A nanobody against a DUF306 domain-containing protein from Labrys

The starting design is a 125-residue nanobody, modelled with its three CDR loops against a helix and neighbouring loops of a DUF306 domain-containing protein from Labrys.

Target sequence: MRVLRSLALAALSAVTLTSCSMFGSVPPNNVPPTLPKPMDSKASRPFPMNRTFAAISYKDQQFKDDRPTILVSDSYRGTGFSACNNWSATIIPRADQRMAIGPVAISKRKCADRLMHNEQVFLFVMRTSTDWSYDGYTLTLRGPYGEMKFQPAA

Starting nanobody: QVQLQESGGGLVQAGGSLRLSCTTSGFWKGPIVISWFRQAPGEEREFVGAISELGGGTDYADSVKGRFTISRDNAKNTFYLQMNSLKTEDTAVYYCAAGVPLNLGDSRPEGYKFWGQGTQVTVSS

Computed backbone of the complex, before any changes:
């Protein structure tokens, strides 16, 4: 019984000619034994106003076909698609990476149960978000019900 | 905080029927999915089915499809698992769970935040 002890992700991509086990190998550096350096949360870029973003994930789950969207205008008007309906709300992203979201208005179209469920989840998690970050590509909203990630819409 | 309490478990003859109840209490402000899982001794927890608060959409594991039905009462504080045509392999501890999974049919246990204590169902031959 030959158990592969390759704990490395064995992501045998077709990209490299030589797949070497060095991929998971990192030489130790001469850093004192301390906690890892914190991620620099101050590296967040300003909130991406006036740009449409599409929701790609909620926690460890992916949005599939009918991805919700968000756009926040200079006048703090949030708008988008929520998998079935169109939504709007006042959205105030603060420079300190906090955010406030006002009451959400939605249109009243009825869609298939899967889309209505995705819409409810999106709107609930979005409107209960309290924090944001933006790394120049991925916009992340965070709150007591987890985090939702967005990327630029095509 | 949502709290869940199962009831209705017991001993039943193969081919028989049993209805489990899941009573919800506490406050919840969003969409909620109520799901049933089961666990036989020595096995991992297995998805049985789920019902979405909105529209009552349901999804079921293939092993119970056509035999089990999830429903809710008009007051929306009690959810039922109607189990028909029971088989000995349906013997397990049955749990109700609540959460906000993104996809109704992607019902891994990690998608559910609140769990009941479980109720034993035993199907005799």
């Amino acid at each position: 019984m030959r158990v592969l002890r390759s704990l490395a992700l064995a992501a045998l991509s077709a990209v490299t000619l030589t797949s070497c086990s060095m991929f998971g190998s990192v030489p130790p550096n001469n850093v004192p034994p301390t906690l890892p350096k914190p991620m620099d949360s101050k590296a967040s870029r300003p909130f991406p106003m006036n740009r449409t973003f599409a929701a790609i994930s909620y926690k460890d789950q992916q949005f599939k076909d009918d991805r919700p969207t968000i756009l926040v205008s200079d006048s703090y008007r949030g708008t988008g698609f929520s998998a079935c309906n169109n939504w709007s709300a006042t959205i105030i992203p603060r420079a300190d990476q906090r955010m406030a979201i006002g009451p959400v208005a939605i249109s009243k179209r009825k869609c298939a149960d899967r889309l209505m469920h995705n819409e409810q989840v999106f709107l609930f998690v979005m409107r209960t978000s309290t924090d944001w970050s933006y790394d120049g590509y991925t916009l992340t909203l965070r709150g007591p019900y987890g985090e939702m990630k967005f990327q630029p819409a095509a | 905080q949502v709290q869940l309490q199962e009831s209705g478990g017991g001993l039943v003859q193969a081919g028989g029927s049993l209805r489990l109840s899941c009573t919800t209490s506490g406050f919840w402000k969003g969409p909620i999915v109520i799901s049933w899982f089961r666990q036989a001794p020595g096995e991992e927890r297995e998805f049985v089915g789920a019902i979405s608060e909105l529209g009552g959409g349901t999804d079921y594991a293939d092993s119970v499809k056509g035999r089990f039905t999830i429903s809710r009462d008009n007051a929306k504080n009690t959810f039922y698992l109607q189990m028909n045509s029971l088989k000995t392999e349906d013997t397990a501890v049955y749990y109700c769970a609540a959460g906000v999974p993104l996809n109704l049919g992607d019902s891994r246990p990690e998608g559910y935040k609140f769990w009941g204590q479980g109720t034993q169902v035993t199907v005799s031959s």

Residues are numbered sequentially along each chain, without an antibody numbering scheme. All structures and effects on binding described here come from prediction, not from laboratory measurement.

In CDR3, the binder's Leu102 nestles among target Tyr58, Gln61, Phe63, Asn118 and Val121, and its backbone hydrogen-bonds to Gln61 and His117. Beside it, Pro101 makes a backbone hydrogen bond to target His117, Val100 rests on target Val121, and Arg108 forms a salt bridge with target Asp60. In CDR2, Ser52 hydrogen-bonds to target His117 and Leu54 lies against target Gln120. In CDR1, Trp28 meets target Tyr145, while Pro31 covers target Gln120 and Phe124. Each mutant is made from the template, the best design so far, and is compared with it.

With Lys29→Arg/Leu102→Asn, binding is expected to decrease sharply relative to the template. Binder Lys29 only grazes target Phe124, and arginine keeps its charge. Asparagine, however, puts a polar amide where leucine fills a largely hydrophobic pocket, making it the likelier cause. The mutant has no reliable pose to confirm this.

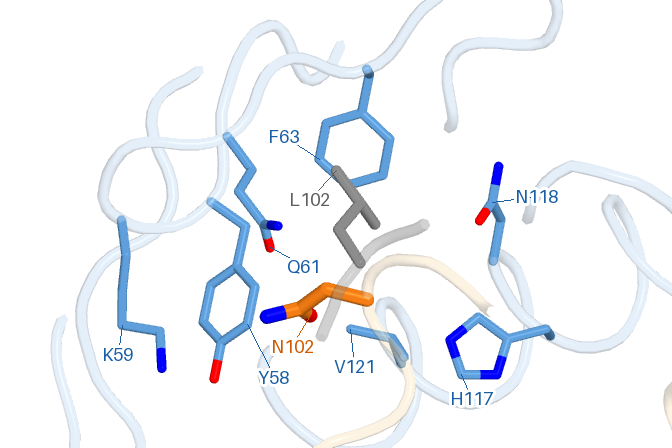
Leu102→Asn is overlaid on the template's pose near target Tyr58, Phe63 and Val121, with the old side chain gray, the new one orange and target residues blue. Only one of the repeated predictions is pictured each time, with dashes for its possible hydrogen bonds; the text follows the consensus of the predictions, so the two can differ.

The mutant Pro101→Ala/Leu102→Asp is classified by prediction as strongly affinity-reducing. Alanine could in principle keep proline's backbone bond to target His117, though it makes the loop more flexible. Aspartate would have to shed water to bury its charge beside target Phe63 and Val121. Both costs are inferred, since the mutant cannot be placed with confidence.

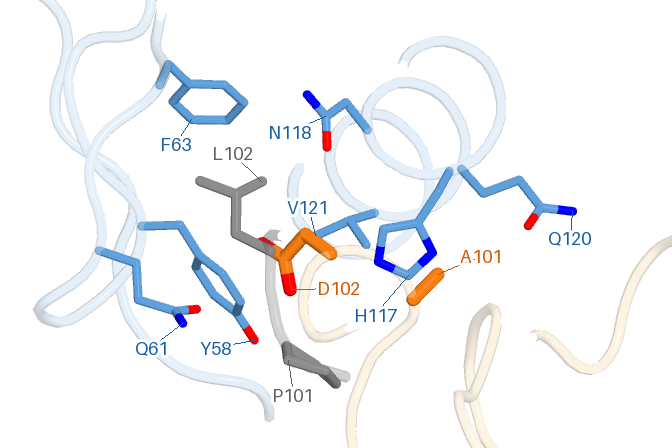
Pro101→Ala/Leu102→Asp is overlaid on the template's pose beside target Phe63, His117 and Val121.

Against the template, Leu102→Asp/Asn103→Thr is predicted to leave the nanobody a far poorer binder. Binder Asn103 only brushes target Gln61, so it has little contact to lose. No dependable pose emerges even with Pro101 intact, which suggests that the aspartate is the main problem.

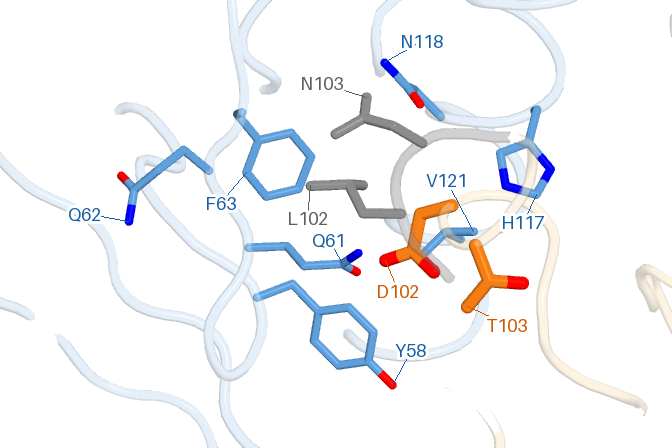
Leu102→Asp/Asn103→Thr is superimposed on the template's pose near target Gln61, Gln62 and Phe63.

Bearing Lys29→Ser/Leu102→Asn/Asn103→Ser, the nanobody is predicted to bind much less strongly. The serines replace residues at the fringe of the interface, near target Phe124 and Gln61. The new contacts are uncertain, but losing leucine's hydrophobic packing is again the simplest explanation.

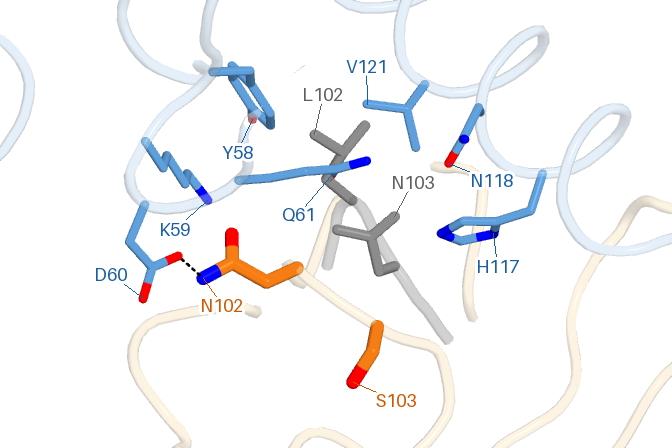
Leu102→Asn/Asn103→Ser is shown with target Tyr58, Gln61, His117 and Val121.

The takeaway for Pro31→Leu/Leu102→Thr is that predicted binding deteriorates. Leucine replaces a compact ring lying on target Gln120 and Phe124, while threonine offers the pocket a shorter, partly polar side chain. Either could disturb the fit, and there is no trustworthy pose to help separate them.

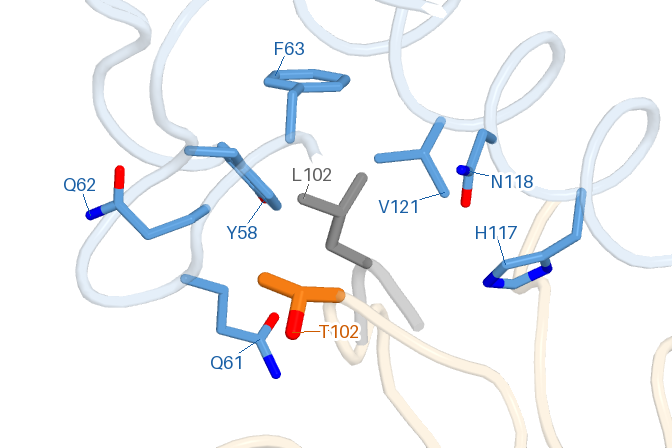
Leu102→Thr is overlaid on the template's pose among target Tyr58, Phe63 and Val121.

With Gly57→Ser/Leu102→Ile/Leu104→Ile, binding is expected to stay about level. Binder Ile102 keeps the backbone bonds and the packing against target Tyr58, Gln61 and Phe63, but no longer packs against Asn118 or Val121. Elsewhere in the binder, Ile104 settles onto target His117, which leucine only skimmed, Ser57 comes just within reach of target Asp113, and Lys29 gains a backbone hydrogen bond to target Arg127. The pocket seems to tolerate an aliphatic residue of leucine's size, although the added contacts may mask a cost. The template is unchanged.

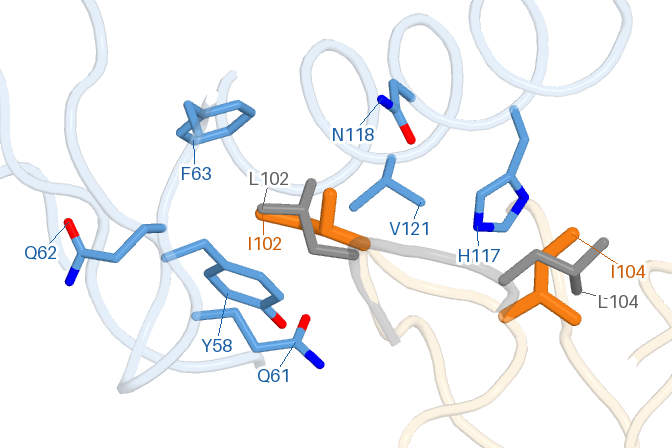
Leu102→Ile/Leu104→Ile is shown with target Tyr58, Gln61, Phe63 and His117.

For Ser52→His/Leu102→Trp, the computed classification is strongly affinity-reducing. Histidine puts a ring in place of the small hydroxyl that bonds to target His117, and tryptophan is much bulkier than the leucine it replaces. Crowding at either site is plausible, though the pose is too uncertain to tell.

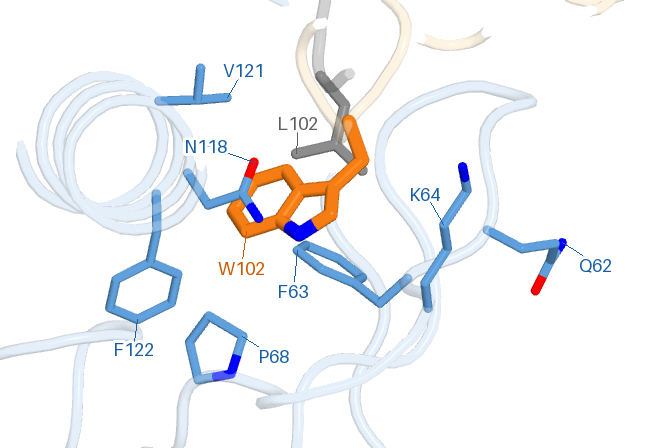
Leu102→Trp is shown with target Phe63, Pro68, Val121 and Phe122.

Compared with the template, Lys29→Val/Arg108→Glu is predicted to leave binding essentially unchanged. Binder Val29 stays peripheral, lightly touching target Phe124 and Arg127. Glu108 loses the salt bridge to target Asp60 and finds no lasting partner. That bridge therefore appears to contribute little, as is common for ion pairs exposed to water. Neither substitution is carried forward.

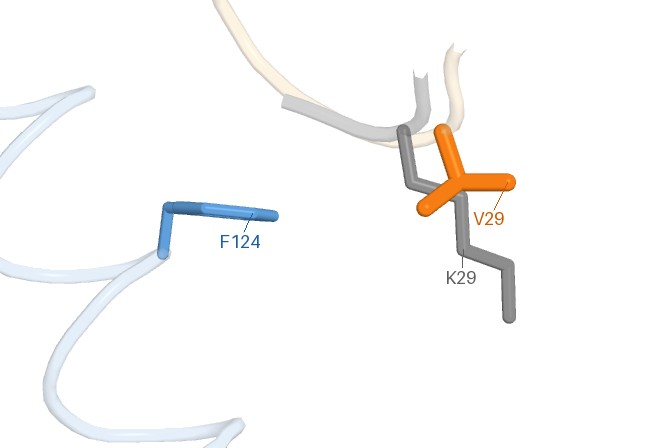
Lys29→Val is shown beside target Phe124.

Carrying Trp28→Phe/Gly57→Arg/Leu104→Lys, the nanobody is expected to bind far more weakly. The aromatic side chain against target Tyr145 shrinks, a glycine with no stable contact becomes large and charged, and a lysine arrives near target His117. No pose is well supported, so the contacts cannot say which matters most.

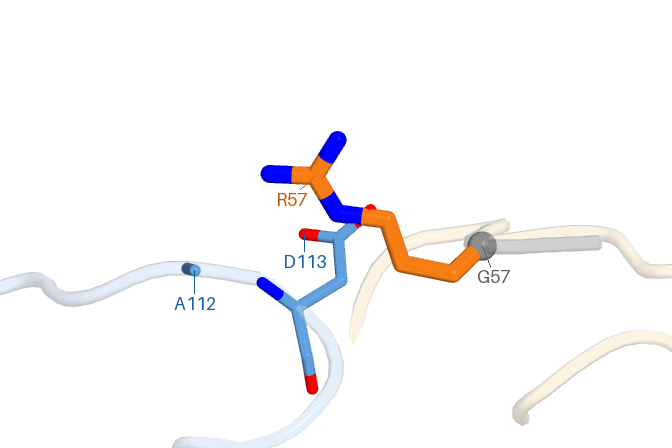
Gly57→Arg is overlaid on the template's pose near target Ala112 and Asp113.

For Asn103→Ala/Leu104→Glu, the upshot is that modelled binding deteriorates greatly. The original residues make only glancing contact with target Gln61 and His117, and the mutant has no convincing pose, so contacts do not explain the loss. One possibility is that the binder's hydrophobic Leu104 helps support the shape of CDR3.

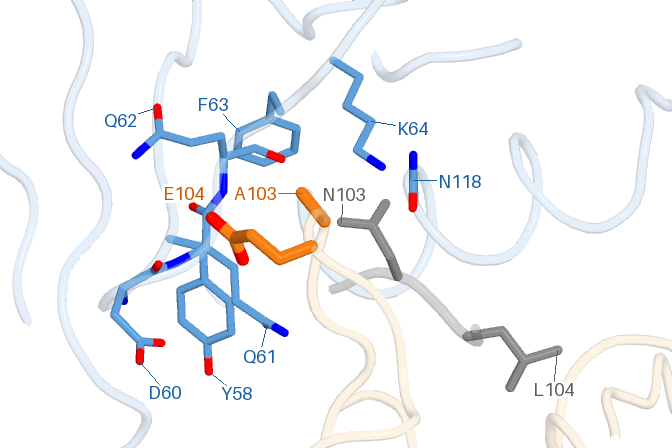
Asn103→Ala/Leu104→Glu is superimposed on the template's pose near target Asp60, Gln61 and Phe63.

With Leu54→Arg/Asn103→Ser, binding is expected to increase. Binder position 54 trades packing against target Gln120 for a backbone hydrogen bond to it, while Ser103 still only brushes target Gln61. Nearby, binder Leu104 now rests on target His117, and binder Asp106 hydrogen-bonds to target Gln61. The smaller serine may let CDR3 settle closer, but neither substitution is tested alone. This mutant becomes the template.

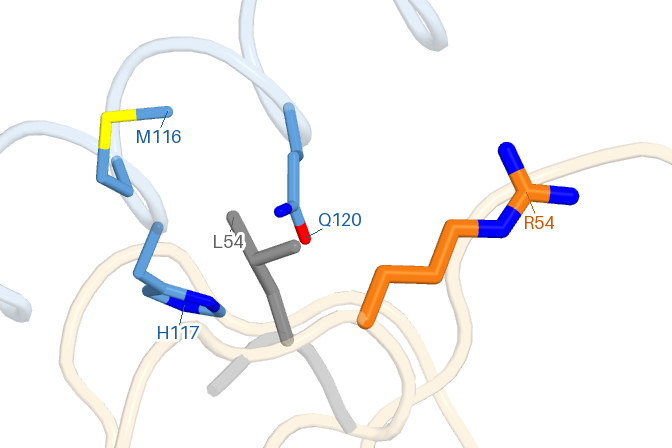
Leu54→Arg is shown with target Met116, His117 and Gln120.

The mutant Gly30→Val/Arg54→Leu/Leu102→Lys is predicted to be severely affinity-reducing. Valine restricts a flexible CDR1 position close to target Phe124 and Arg127, position 54 reverts beside target Gln120, and lysine brings charge to the hydrophobic pocket. The new contacts are unresolved, but the result fits a pocket that disfavors charge of either sign.

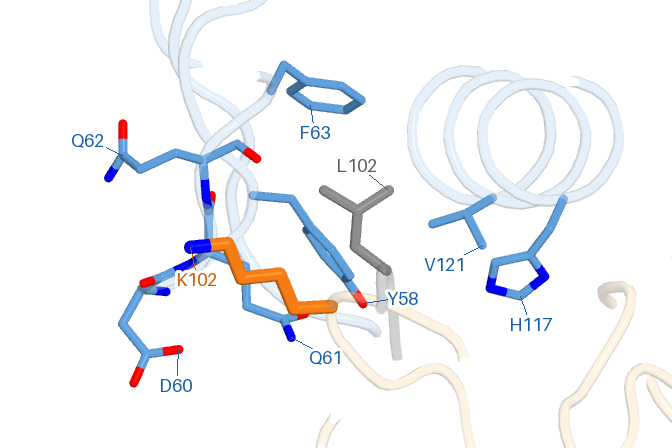
Leu102→Lys is overlaid on the template's pose among target Tyr58, Asp60, Phe63 and Val121.

Against the template, Pro31→Glu/Ser103→Gly/Glu110→Tyr is predicted to make a much poorer binder. Glutamate places a charge where proline lies on target Gln120 and Phe124, and glycine may loosen CDR3 near target Gln61. Binder Glu110 has only a marginal contact with target Lys59 to lose. Without a reliable pose, the cause remains open.

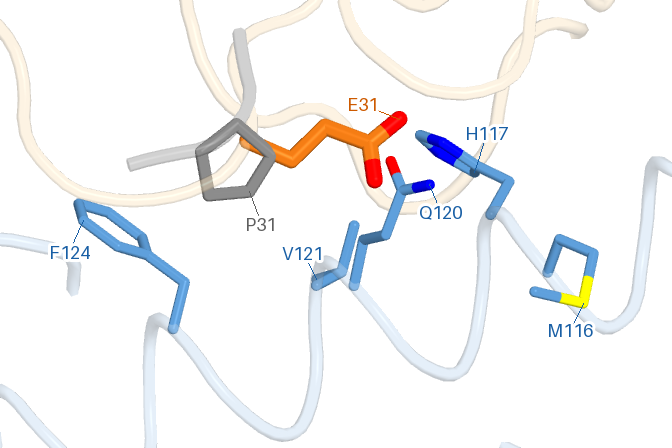
Pro31→Glu is overlaid on the template's pose beside target Gln120, Val121 and Phe124.

Bearing Arg54→Asn/Gly57→Glu/Pro101→Ser, the nanobody is computed to bind more strongly. Binder Asn54 hydrogen-bonds to the backbone of target Asp113, replacing the bond to Gln120. Where glycine hardly reached target Asp113, Glu57 lies against target Arg114 and bonds to its backbone. Ser101 keeps the backbone bond to target His117 and adds a hydrogen bond to target Gln61.

The pose shifts as well. The binder gains packing from Pro31 to target Val121 and from Ser103 to target Arg114, plus a backbone bond from Val100 to target Lys59. Its Trp28 leaves target Tyr145, and its Ser52 and Leu102 lose their bonds to target His117. The new contacts apparently outweigh these losses, and the mutant becomes the template.

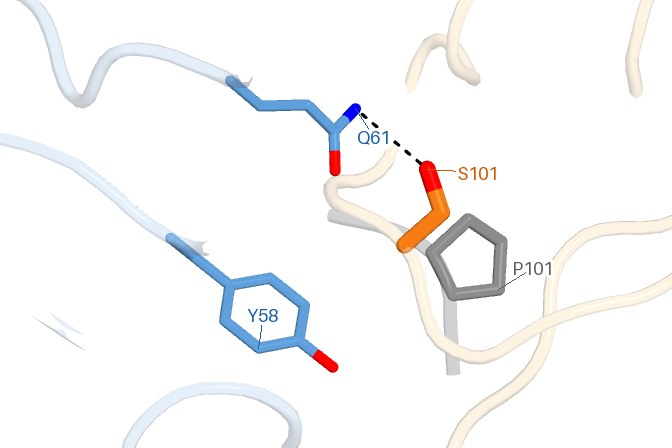
Pro101→Ser is shown with target Tyr58 and Gln61.

The takeaway for Glu57→Gly/Ser101→Pro/Gly111→Gln is that predicted binding improves. The reversions give up Glu57's contacts with target Arg114 and Ser101's bond to target Gln61, while Pro101 retains the backbone bond to target His117. Binder Gln111 is long enough to hydrogen-bond to target Lys59, which glycine scarcely touched.

The pose shifts again. Binder Pro31 loses its packing on the target helix, but Trp28 meets target Arg127, Ile32 meets target Phe124, and Ser52 regains its bond to target His117. Gln111 may favor this arrangement, although its effect cannot be separated from the reversions. This mutant becomes the template.

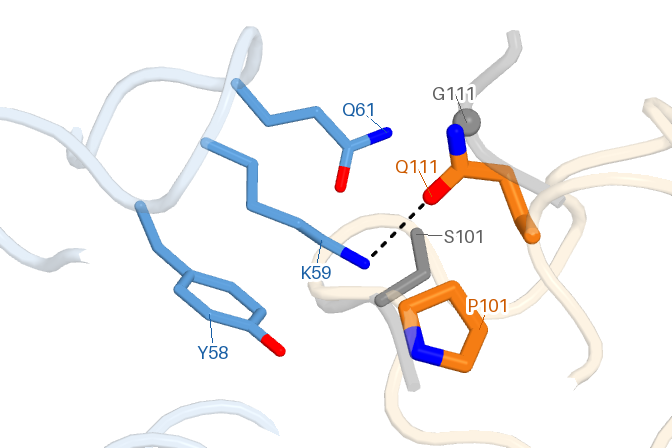
Ser101→Pro/Gly111→Gln is shown with target Tyr58, Lys59 and Gln61.

With Ser52→Arg/Leu102→Ile/Arg108→Ile, binding is expected to fall steeply. In the template, binder Ser52 fits against target His117 and hydrogen-bonds to it and to Gln120, leaving little apparent room for arginine. Earlier mutants tolerate Ile102 and the loss of Arg108's bridge to target Asp60, so Arg52 is the main suspect. Those mutants have a different background, however, and this one yields no secure pose.

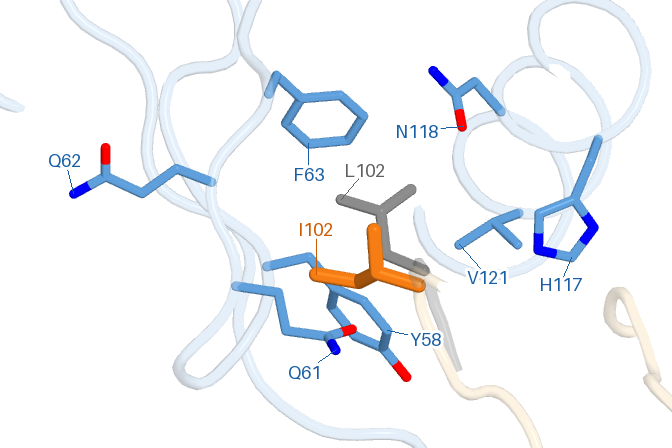
Leu102→Ile is overlaid on the template's pose among target Gln61, Phe63, Asn118 and Val121.

The best design overall is thus the template produced by Glu57→Gly/Ser101→Pro/Gly111→Gln. It differs from the start by Leu54→Asn/Asn103→Ser/Gly111→Gln and is predicted to bind far better, with a confidently modelled interface.

Final nanobody: QVQLQESGGGLVQAGGSLRLSCTTSGFWKGPIVISWFRQAPGEEREFVGAISENGGGTDYADSVKGRFTISRDNAKNTFYLQMNSLKTEDTAVYYCAAGVPLSLGDSRPEQYKFWGQGTQVTVSS

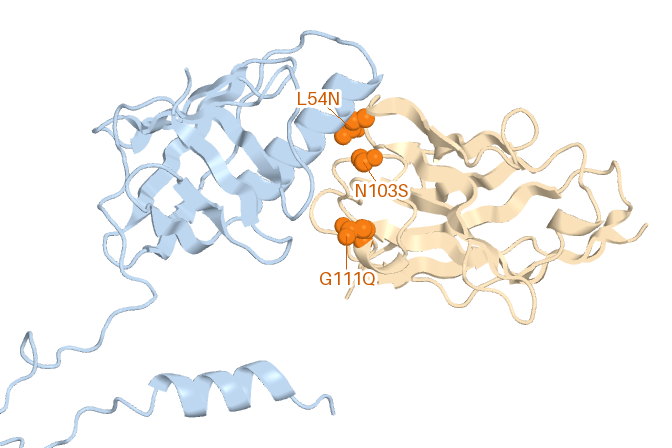
The final complex is shown with the target pale blue, the binder pale orange and the side chains of Leu54→Asn/Asn103→Ser/Gly111→Gln as orange spheres.

The predictions favor a medium-sized aliphatic anchor at binder position 102. Leucine fits among target Gln61, Phe63, Asn118 and Val121, while the backbone of binder residues 101 to 103 bonds to target Gln61 and His117. Hydrophobic side chains extend the interface: the binder's Leu104 lies on target His117, its Val100 on target Val121, Phe124 and Tyr145, and its Trp28 and Ile32 around target Phe124.

Around this core, the favored design uses polar residues. Binder Ser52 bonds to target His117 and Gln120, Asp106 to target Gln61, Gln111 to target Lys59, and Lys113 to the backbone of target Pro144. Asn54, Ser103 and Gln111 each accompany a predicted gain, though never in isolation, and the binder's Lys29 and Arg108 appear replaceable. The predictions disfavor mutants with polar, charged or oversized residues at binder position 102, bulky ones at 52, charged ones at 104, or replacements for Pro31. Because every substitution comes with others, these preferences are inferences, best supported at position 102.